The target is Cell division control protein 6-like protein from Halorubrum: MIDDHIERLRTLVQRGRLQNKIRDQTEHAQYILEAIATLAKEGELPARSKEIQTVYETVADAHGASPLTTLKSVQDRLSDLHMLGFLIRHEQNQGRSGGQYYEYELDLDPNIVVQTRKKIAEQTR

The starting binder is a nanobody: QLQLVESGGGLVQAGGSMRLSCAASRNIFLLEMGWHRQAPGKQRELVAKIVLSIIVYADSVKGRFTISRDNTKNTVYLQMNSLKVEDTAVYYCAALEGKTDKDYWGQGTQVTVSS

Computed backbone of the complex, before any changes:
């Protein structure tokens, strides 16, 4: 049907836009996205900045890069990614002694992130 | 509170193979698990680490060693092939819990590679 063809074209255009949006991020923001997408595929979202940092550091190491050295630097990238529409941010409390903290979820198909990162890595070696 | 127990070490001839196991006392799913080694008179060095589906190897072992894990058994493995005398060391299993920044270490298992 013509409606099925139009819907398929719209899906392809939206996928391409998301891939370009990922490509426009800095290298380390992309590694953070890859970490979050990996957590998503394992059913481990939402996740805290410290949990994301651990996975991100290993992602950066796997790509031969030196990870950002502070939790603050990772949190700044998470805040940027949230503002850009990649992430859903949840404010949480651990009761009286736990204080406030953020948890993050991925707001796009994690397979788009993983596949885009694979293509970029293949092109840059 | 996490306990790690290594096993599988021993004596092997150069060119041989050996598999190390690390049994954890609780769930390791979100932990960064790794193998480190320390040869006599040298600093401890990373051999391999794994978190979720992401794996890193030291350059000296790439293509020869394989890290893997079985989450249902809370166990991490190191398959070592094409062993060299320079691989002789005490091998330690390690876990990093990112939430708490706590490191956990096993007691180590000796691997000796003879020429």
């Amino acid at each position: 049907m013509i409606d099925d063809h139009i819907e398929r074209l719209r899906t392809l255009v939206q996928r391409g836009r998301l891939q370009n949006k990922i490509r426009d991020q800095t290298e380390h923001a992309q590694y953070i996205l890859e970490a979050i997408a990996t957590l998503a595929k394992e059913g481990e979202l939402p996740a805290r900045s410290k949990e994301i940092q651990t996975v991100y550091e290993t992602v950066a190491d796997a790509h031969g890069a030196s990870p950002l050295t502070t939790l603050k630097s990772v949190q700044d990238r998470l805040s940027d990614l949230h503002m850009l529409g990649f992430l859903i941010r949840h404010e949480q409390n651990q009761g009286r002694s736990g204080g406030q903290y953020y948890e993050y979820e991925l707001d796009l198909d994690p397979n788009i992130v993983v596949q885009t990162r694979k293509k970029i890595a293949e092109q840059t070696r | 509170q996490l306990q790690l127990v290594e096993s599988g070490g021993g004596l092997v001839q150069a060119g041989g193979s050996m598999r190390l196991s690390c049994a954890a006392s609780r769930n390791i799913f979100l932990l960064e698990m790794g193998w480190h080694r320390q040869a006599p008179g040298k600093q401890r060095e990373l051999v391999a680490k794994i978190v979720l589906s992401i794996i890193v190897y030291a350059d000296s072992v790439k293509g020869r060693f394989t890290i893997s894990r079985d989450n249902t058994k809370n166990t991490v493995y190191l398959q070592m092939n094409s062993l060299k005398v320079e691989d002789t060391a005490v091998y330690y299993c390690a876990a990093l819990e990112g939430k708490t920044d706590k490191d956990y270490w096993g007691q180590g298992t000796q691997v000796t590679v003879s020429s």

The site is mostly helical. The binder's CDR2 covers a patch formed by target Thr38, Leu39, Val55, Thr58, Val59 and Ala62. Acidic residues border it: target Glu42 meets CDR2, the loop residue Glu44 meets CDR1, and target Glu51 and Asp61 form salt bridges with binder Lys99 and Lys49, respectively. Numbering is sequential along each chain rather than by an antibody scheme.

All structures and binding effects here are computed, not measured, so they may be mistaken. Each design is compared with the best so far, called the reference.

## Design 1: E32I/I54G

What does E32I/I54G, spanning CDR1 and CDR2, do?

Result: It ranks far lower. In the reference, binder Glu32 hydrogen-bonds to target Thr58, and binder Ile54 rests against target Thr38, Thr58 and Val59. The variant cannot be placed reliably. Glycine would remove that packing, but the two mutations' effects cannot be separated.

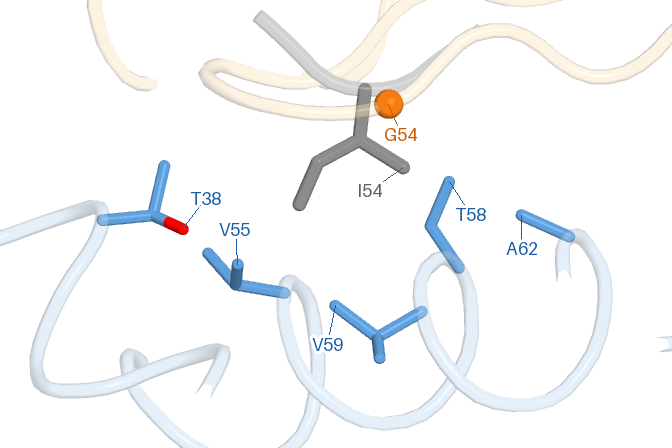
I54G laid onto the reference pose near target Thr38, Thr58 and Val59, with the old side chain gray, the new residue orange and target residues blue. Each close-up shows one of several predicted models, with close polar atoms joined by dashes; the text follows the consensus of the predictions, so the two can differ.

## Design 2: I54M

How does I54M fare at the same CDR2 position?

Result: Predicted affinity is much lower, and the binding pose is uncertain. Methionine is still hydrophobic, so the surface around target Thr38, Thr58 and Val59 may prefer a compact, branched side chain to a long, flexible one.

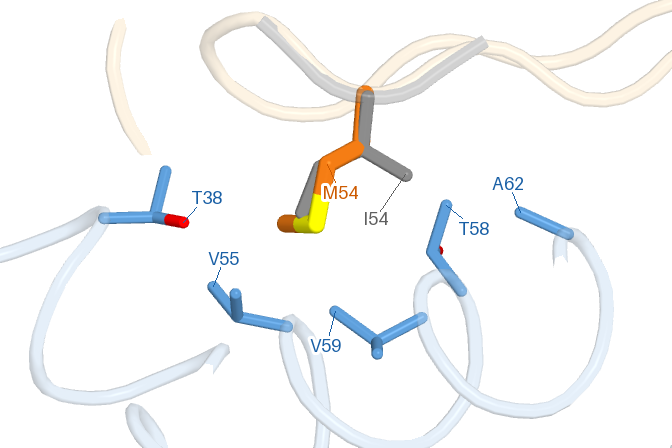
I54M beside target Thr38, Val55, Thr58, Val59 and Ala62.

## Design 3: G98P

What if G98P puts a proline in CDR3?

Result: The design ranks lower. Binder Gly98 only grazes target Lys50 and Thr54. Proline restricts the backbone and could alter the loop, but with no dependable pose, the contacts offer no explanation.

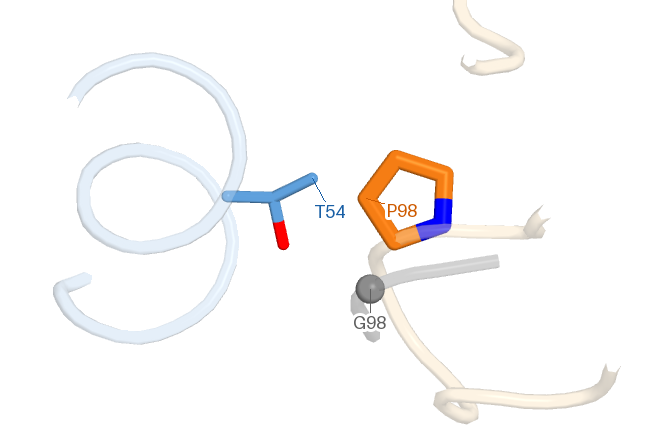
G98P next to target Thr54.

## Design 4: L30H/V56R

How does L30H/V56R, in CDR1 and CDR2, compare?

Result: It ranks far lower. In the reference, binder Leu30 lies against target Glu44, and binder Val56 against target Asp61 and Ala62. Histidine and arginine might seem good partners for acids, yet no clear pose emerges. Lost nonpolar packing or arginine's bulk could be responsible.

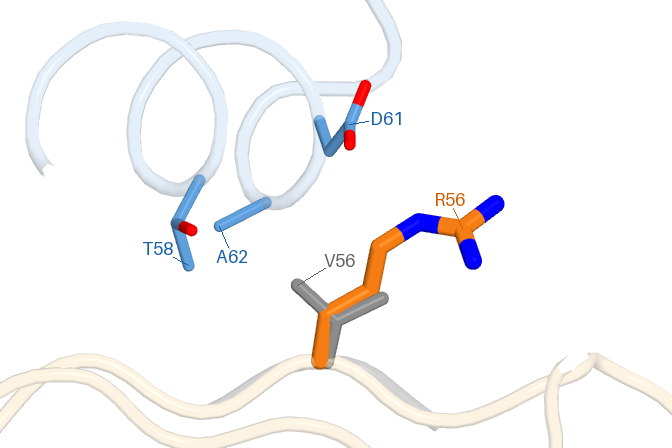
V56R near target Thr58, Asp61 and Ala62.

## Design 5: L30V/V51T

What about L30V/V51T, in the same two loops?

Result: Predicted affinity is lower, and the placement is unreliable. L30V shortens the side chain beside target Glu44, while V51T adds a hydroxyl where valine meets target Val55 and Thr58. Burying a hydroxyl without a partner is costly, though either mutation may be at fault.

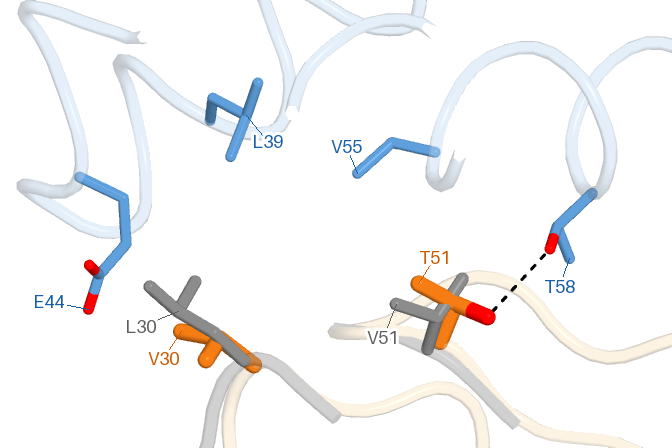
L30V/V51T with target Leu39, Glu44, Val55 and Thr58.

## Design 6: L52V

Does shortening a CDR2 side chain with L52V matter?

Result: The ranking is about the same, and the starting design remains the reference. Valine keeps leucine's contacts with target Thr38 and Glu42 but no longer reaches Leu39 or Val55. That extra reach seems dispensable here.

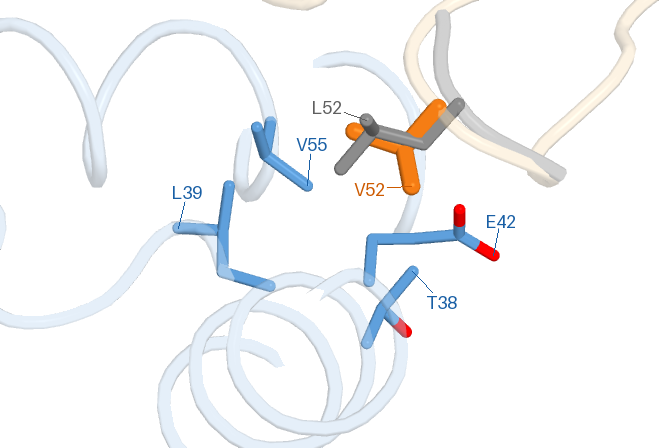
L52V among target Thr38, Leu39, Glu42 and Val55.

## Design 7: V51W/V56Q

What happens when V51W/V56Q replaces two CDR2 valines?

Result: Predicted affinity is far lower. Binder Val51 sits against target Val55 and Thr58, and binder Val56 against target Asp61 and Ala62. Either larger replacement could crowd the helix, but there is no trustworthy pose to confirm it.

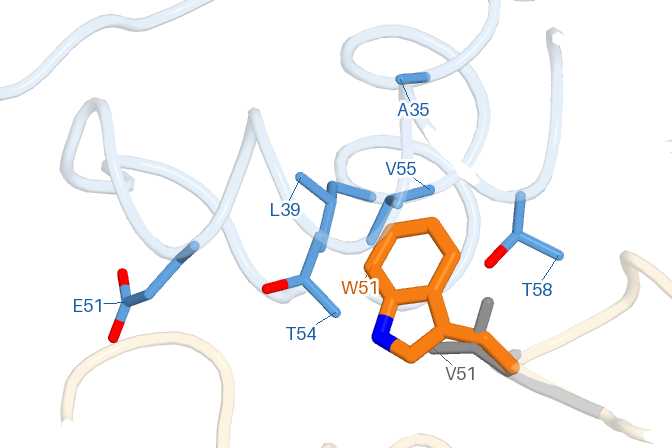
V51W laid onto the reference pose near target Leu39, Thr54, Val55 and Thr58.

## Design 8: E32L

What does E32L do in CDR1?

Result: It ranks far higher and becomes the reference. Binder Leu32 gives up glutamate's hydrogen bond to target Thr58 and settles against target Thr54. Threonine offers a methyl group as well as a hydroxyl, so it can suit a nonpolar partner. Leucine probably also avoids the cost of partly burying a negative charge against an acidic target.

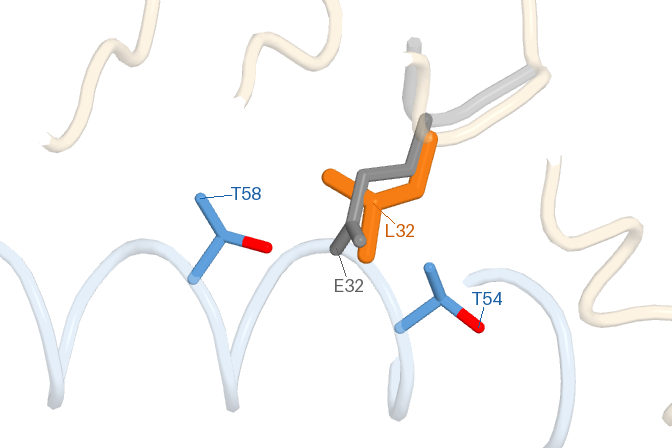
E32L facing target Thr54 and Thr58.

## Design 9: V56Q

With Leu32 in the binder, how does the CDR2 mutation V56Q fare alone?

Result: Predicted affinity is much lower. Glutamine keeps valine's contact with target Asp61 but loses Ala62. A long polar side chain appears poorly suited to this end of the helix, which may also help explain design 7.

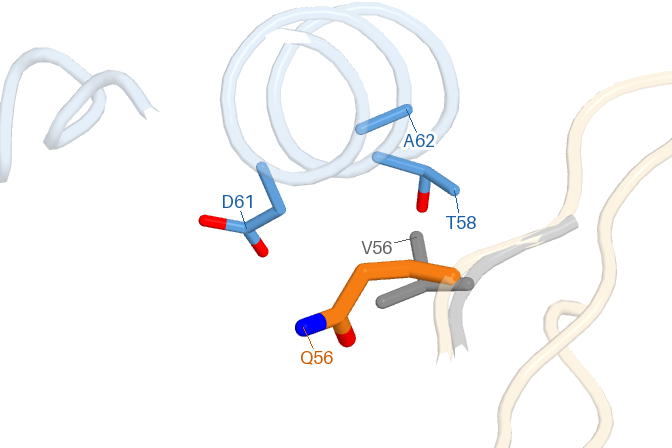
V56Q beside target Thr58, Asp61 and Ala62.

## Design 10: L96Y

What comes of L96Y in CDR3?

Result: Predicted affinity is higher, and L96Y joins E32L in the reference. Binder Leu96 has no consistent contact with the target, whereas Tyr96 reaches target Thr54. The ring plausibly covers more of the surface that binder Leu32 already touches.

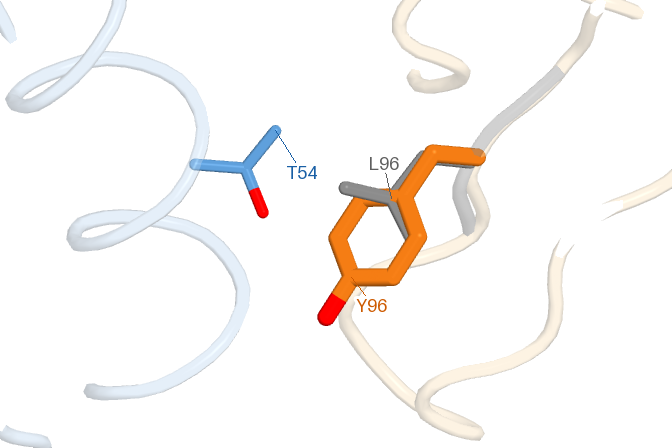
L96Y next to target Thr54.

## Design 11: I54V

How does CDR2 respond to I54V?

Result: Predicted affinity is essentially unchanged, and the reference keeps Ile54. Valine loses target Thr38 but still meets Thr58 and Val59. Unlike methionine, it shares isoleucine's branch near the backbone, suggesting that this shape matters more than reach.

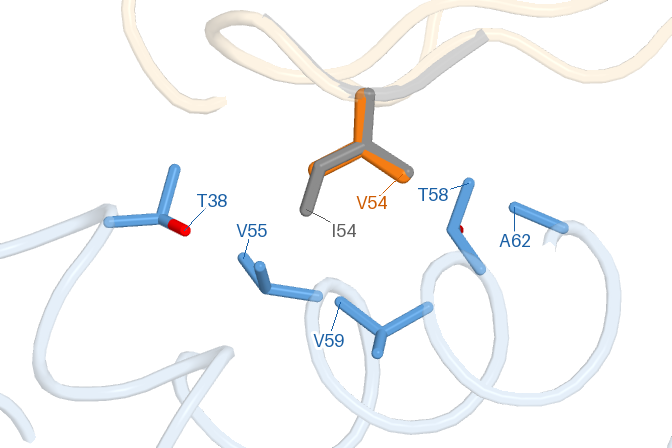
I54V near target Thr38, Thr58 and Val59.

## Design 12: G98P

What does G98P do in CDR3 now that the binder carries E32L/L96Y?

Result: This time it ranks higher and is carried forward. Where glycine makes only glancing contact, proline presses against target Lys50, Glu51 and Thr54. Binder Asp101 also gains a salt bridge to target Lys50. The contrast with design 3 suggests that binder Leu32, Tyr96 or both position the loop so that proline fits.

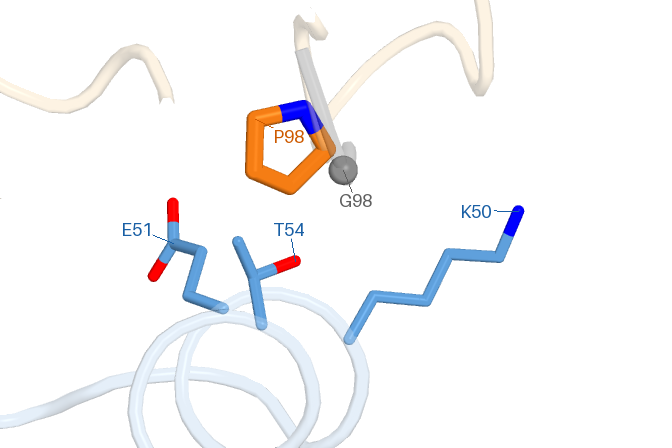
G98P with target Lys50, Glu51 and Thr54.

## Design 13: L32E

What if L32E restores the original CDR1 residue?

Result: The design ranks far lower. The hydrogen bond to target Thr58 returns in place of packing against Thr54, and binder Lys99 gains packing against target Glu51. Neither apparently compensates for exchanging leucine for a charged side chain.

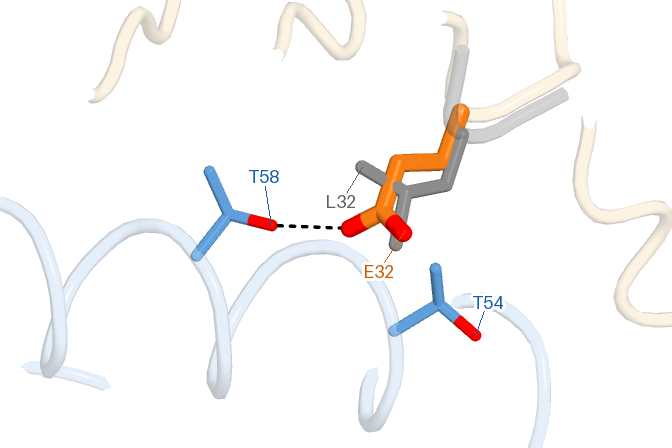
L32E facing target Thr54 and Thr58.

## Design 14: F29Y

Does adding a hydroxyl to CDR1 with F29Y change anything?

Result: It ranks about level and is not kept. Tyrosine retains the contact with target Glu44 and adds hydrogen bonds to target Glu42, including its backbone. These may simply replace bonds to water, leaving little net gain.

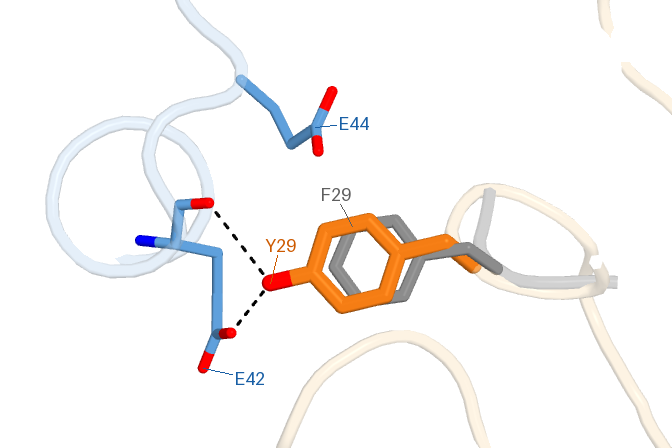
F29Y beside target Glu42 and Glu44.

## Design 15: P98E

How does P98E affect CDR3?

Result: Predicted affinity is far lower. Glutamate still touches target Lys50 and Glu51, but loses Thr54 and brings its negative charge close to that of Glu51. The bridge from binder Asp101 to target Lys50 also disappears. Repulsion and a looser loop are both plausible causes.

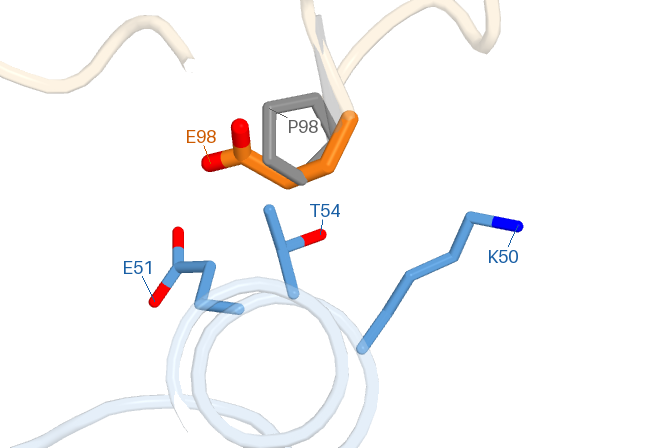
P98E near target Lys50, Glu51 and Thr54.

## Design 16: L52F/V56A

What happens when L52F/V56A enlarges one CDR2 side chain and shrinks another?

Result: The pair ranks higher, and both mutations enter the reference. Binder Phe52 keeps leucine's contacts with target Thr38, Leu39, Glu42 and Val55 and adds Glu44. Binder Ala56 still meets target Asp61 and Ala62. Elsewhere, binder Lys49 and Lys99 gain packing against target Thr58 and Glu51, respectively, while binder Asp101 loses its bridge to target Lys50. The CDR2 loop may sit more snugly, but neither mutation can be credited alone.

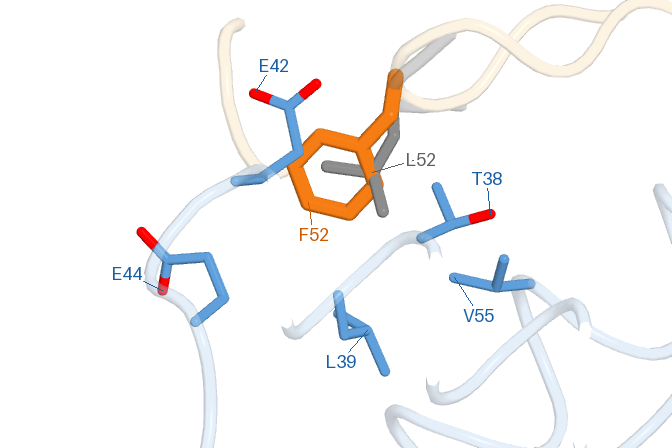
L52F among target Thr38, Leu39, Glu42, Glu44 and Val55.

## Design 17: V51Y

What about V51Y, next door in CDR2?

Result: Predicted affinity is lower. Tyrosine adds target Thr54 to valine's contacts with Val55 and Thr58, but binder Phe52 loses touch with target Thr38. The larger ring may displace its neighbor.

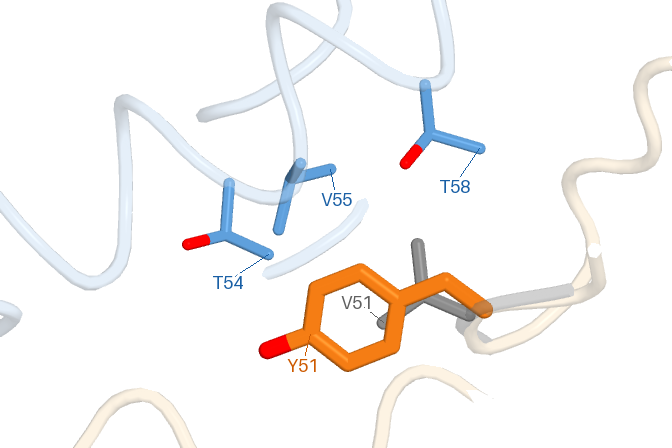
V51Y against target Thr54, Val55 and Thr58.

## Design 18: I55W/A56Q

How does I55W/A56Q fare further along CDR2?

Result: It ranks much lower, with no convincing pose. In the reference, binder Ile55 only brushes target Thr58 and Ala62, and binder Ala56 lies against target Asp61 and Ala62. Design 9 makes glutamine a likely culprit, while tryptophan's role remains unknown.

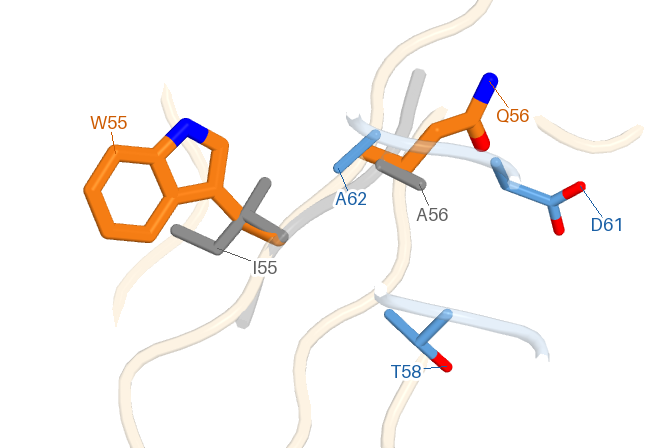
I55W/A56Q near target Thr58, Asp61 and Ala62.

## Design 19: I28V/P98G

What does I28V/P98G do across CDR1 and CDR3?

Result: It ranks lower than the reference. Neither residue at binder position 28 engages the target consistently. At binder position 98, proline's packing against target Glu51 and Thr54 gives way to faint contact with Lys50 and Glu51. Losing proline is the likelier cause, in line with design 12.

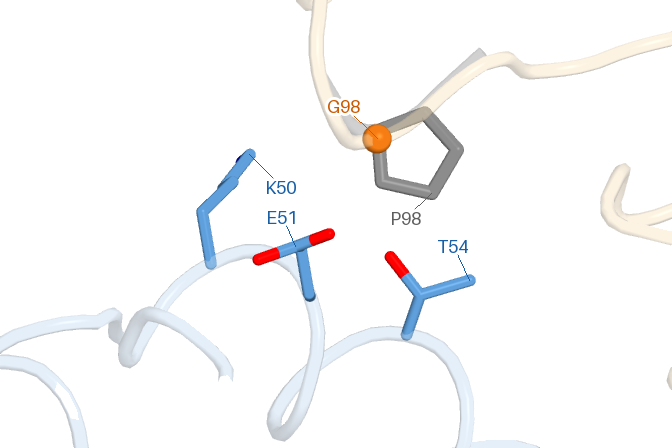
P98G beside target Lys50, Glu51 and Thr54.

## What this target wants

The best overall is design 16, which carries E32L/L52F/V56A/L96Y/G98P. It ranks far higher than the starting nanobody, and its interface is predicted with confidence.

Its sequence is: QLQLVESGGGLVQAGGSMRLSCAASRNIFLLLMGWHRQAPGKQRELVAKIVFSIIAYADSVKGRFTISRDNTKNTVYLQMNSLKVEDTAVYYCAAYEPKTDKDYWGQGTQVTVSS

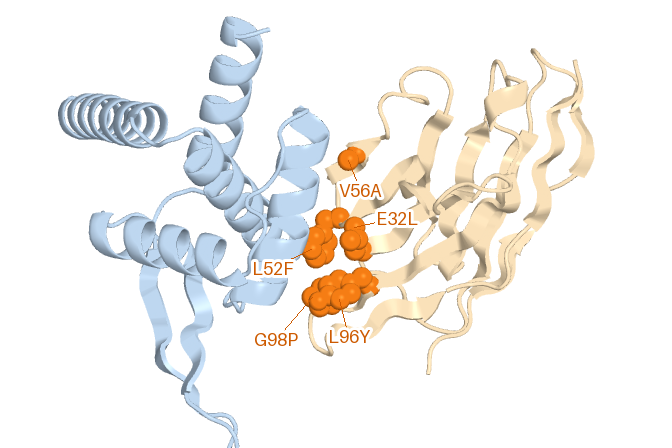
The whole final complex, with the target pale blue, the binder pale orange and side chains that differ from the start as orange spheres.

The predictions favor largely nonpolar cover for target Thr54: leucine at binder position 32, tyrosine at 96 and, with those in place, proline at 98.

In the binder's CDR2, they favor closely matched sizes. Valine suits position 51, against target Val55 and Thr58, and isoleucine or valine suits position 54, against target Thr58 and Val59. Binder position 52 accepts several hydrophobic residues near target Thr38 and Glu42, while binder position 56 does best small. Phenylalanine and alanine are the highest-ranked pairing tried there.

At the acidic border, binder Phe29, Leu30 and Lys99 rest against target glutamates, and binder Lys49 keeps its salt bridge to target Asp61, although the lysines are never tested by mutation.

The predictions disfavor glutamate at binder positions 32 and 98, a large ring at 51, methionine at 54 and a long polar side chain at 56. In these designs, they reward well-fitted packing more than added hydrogen bonds.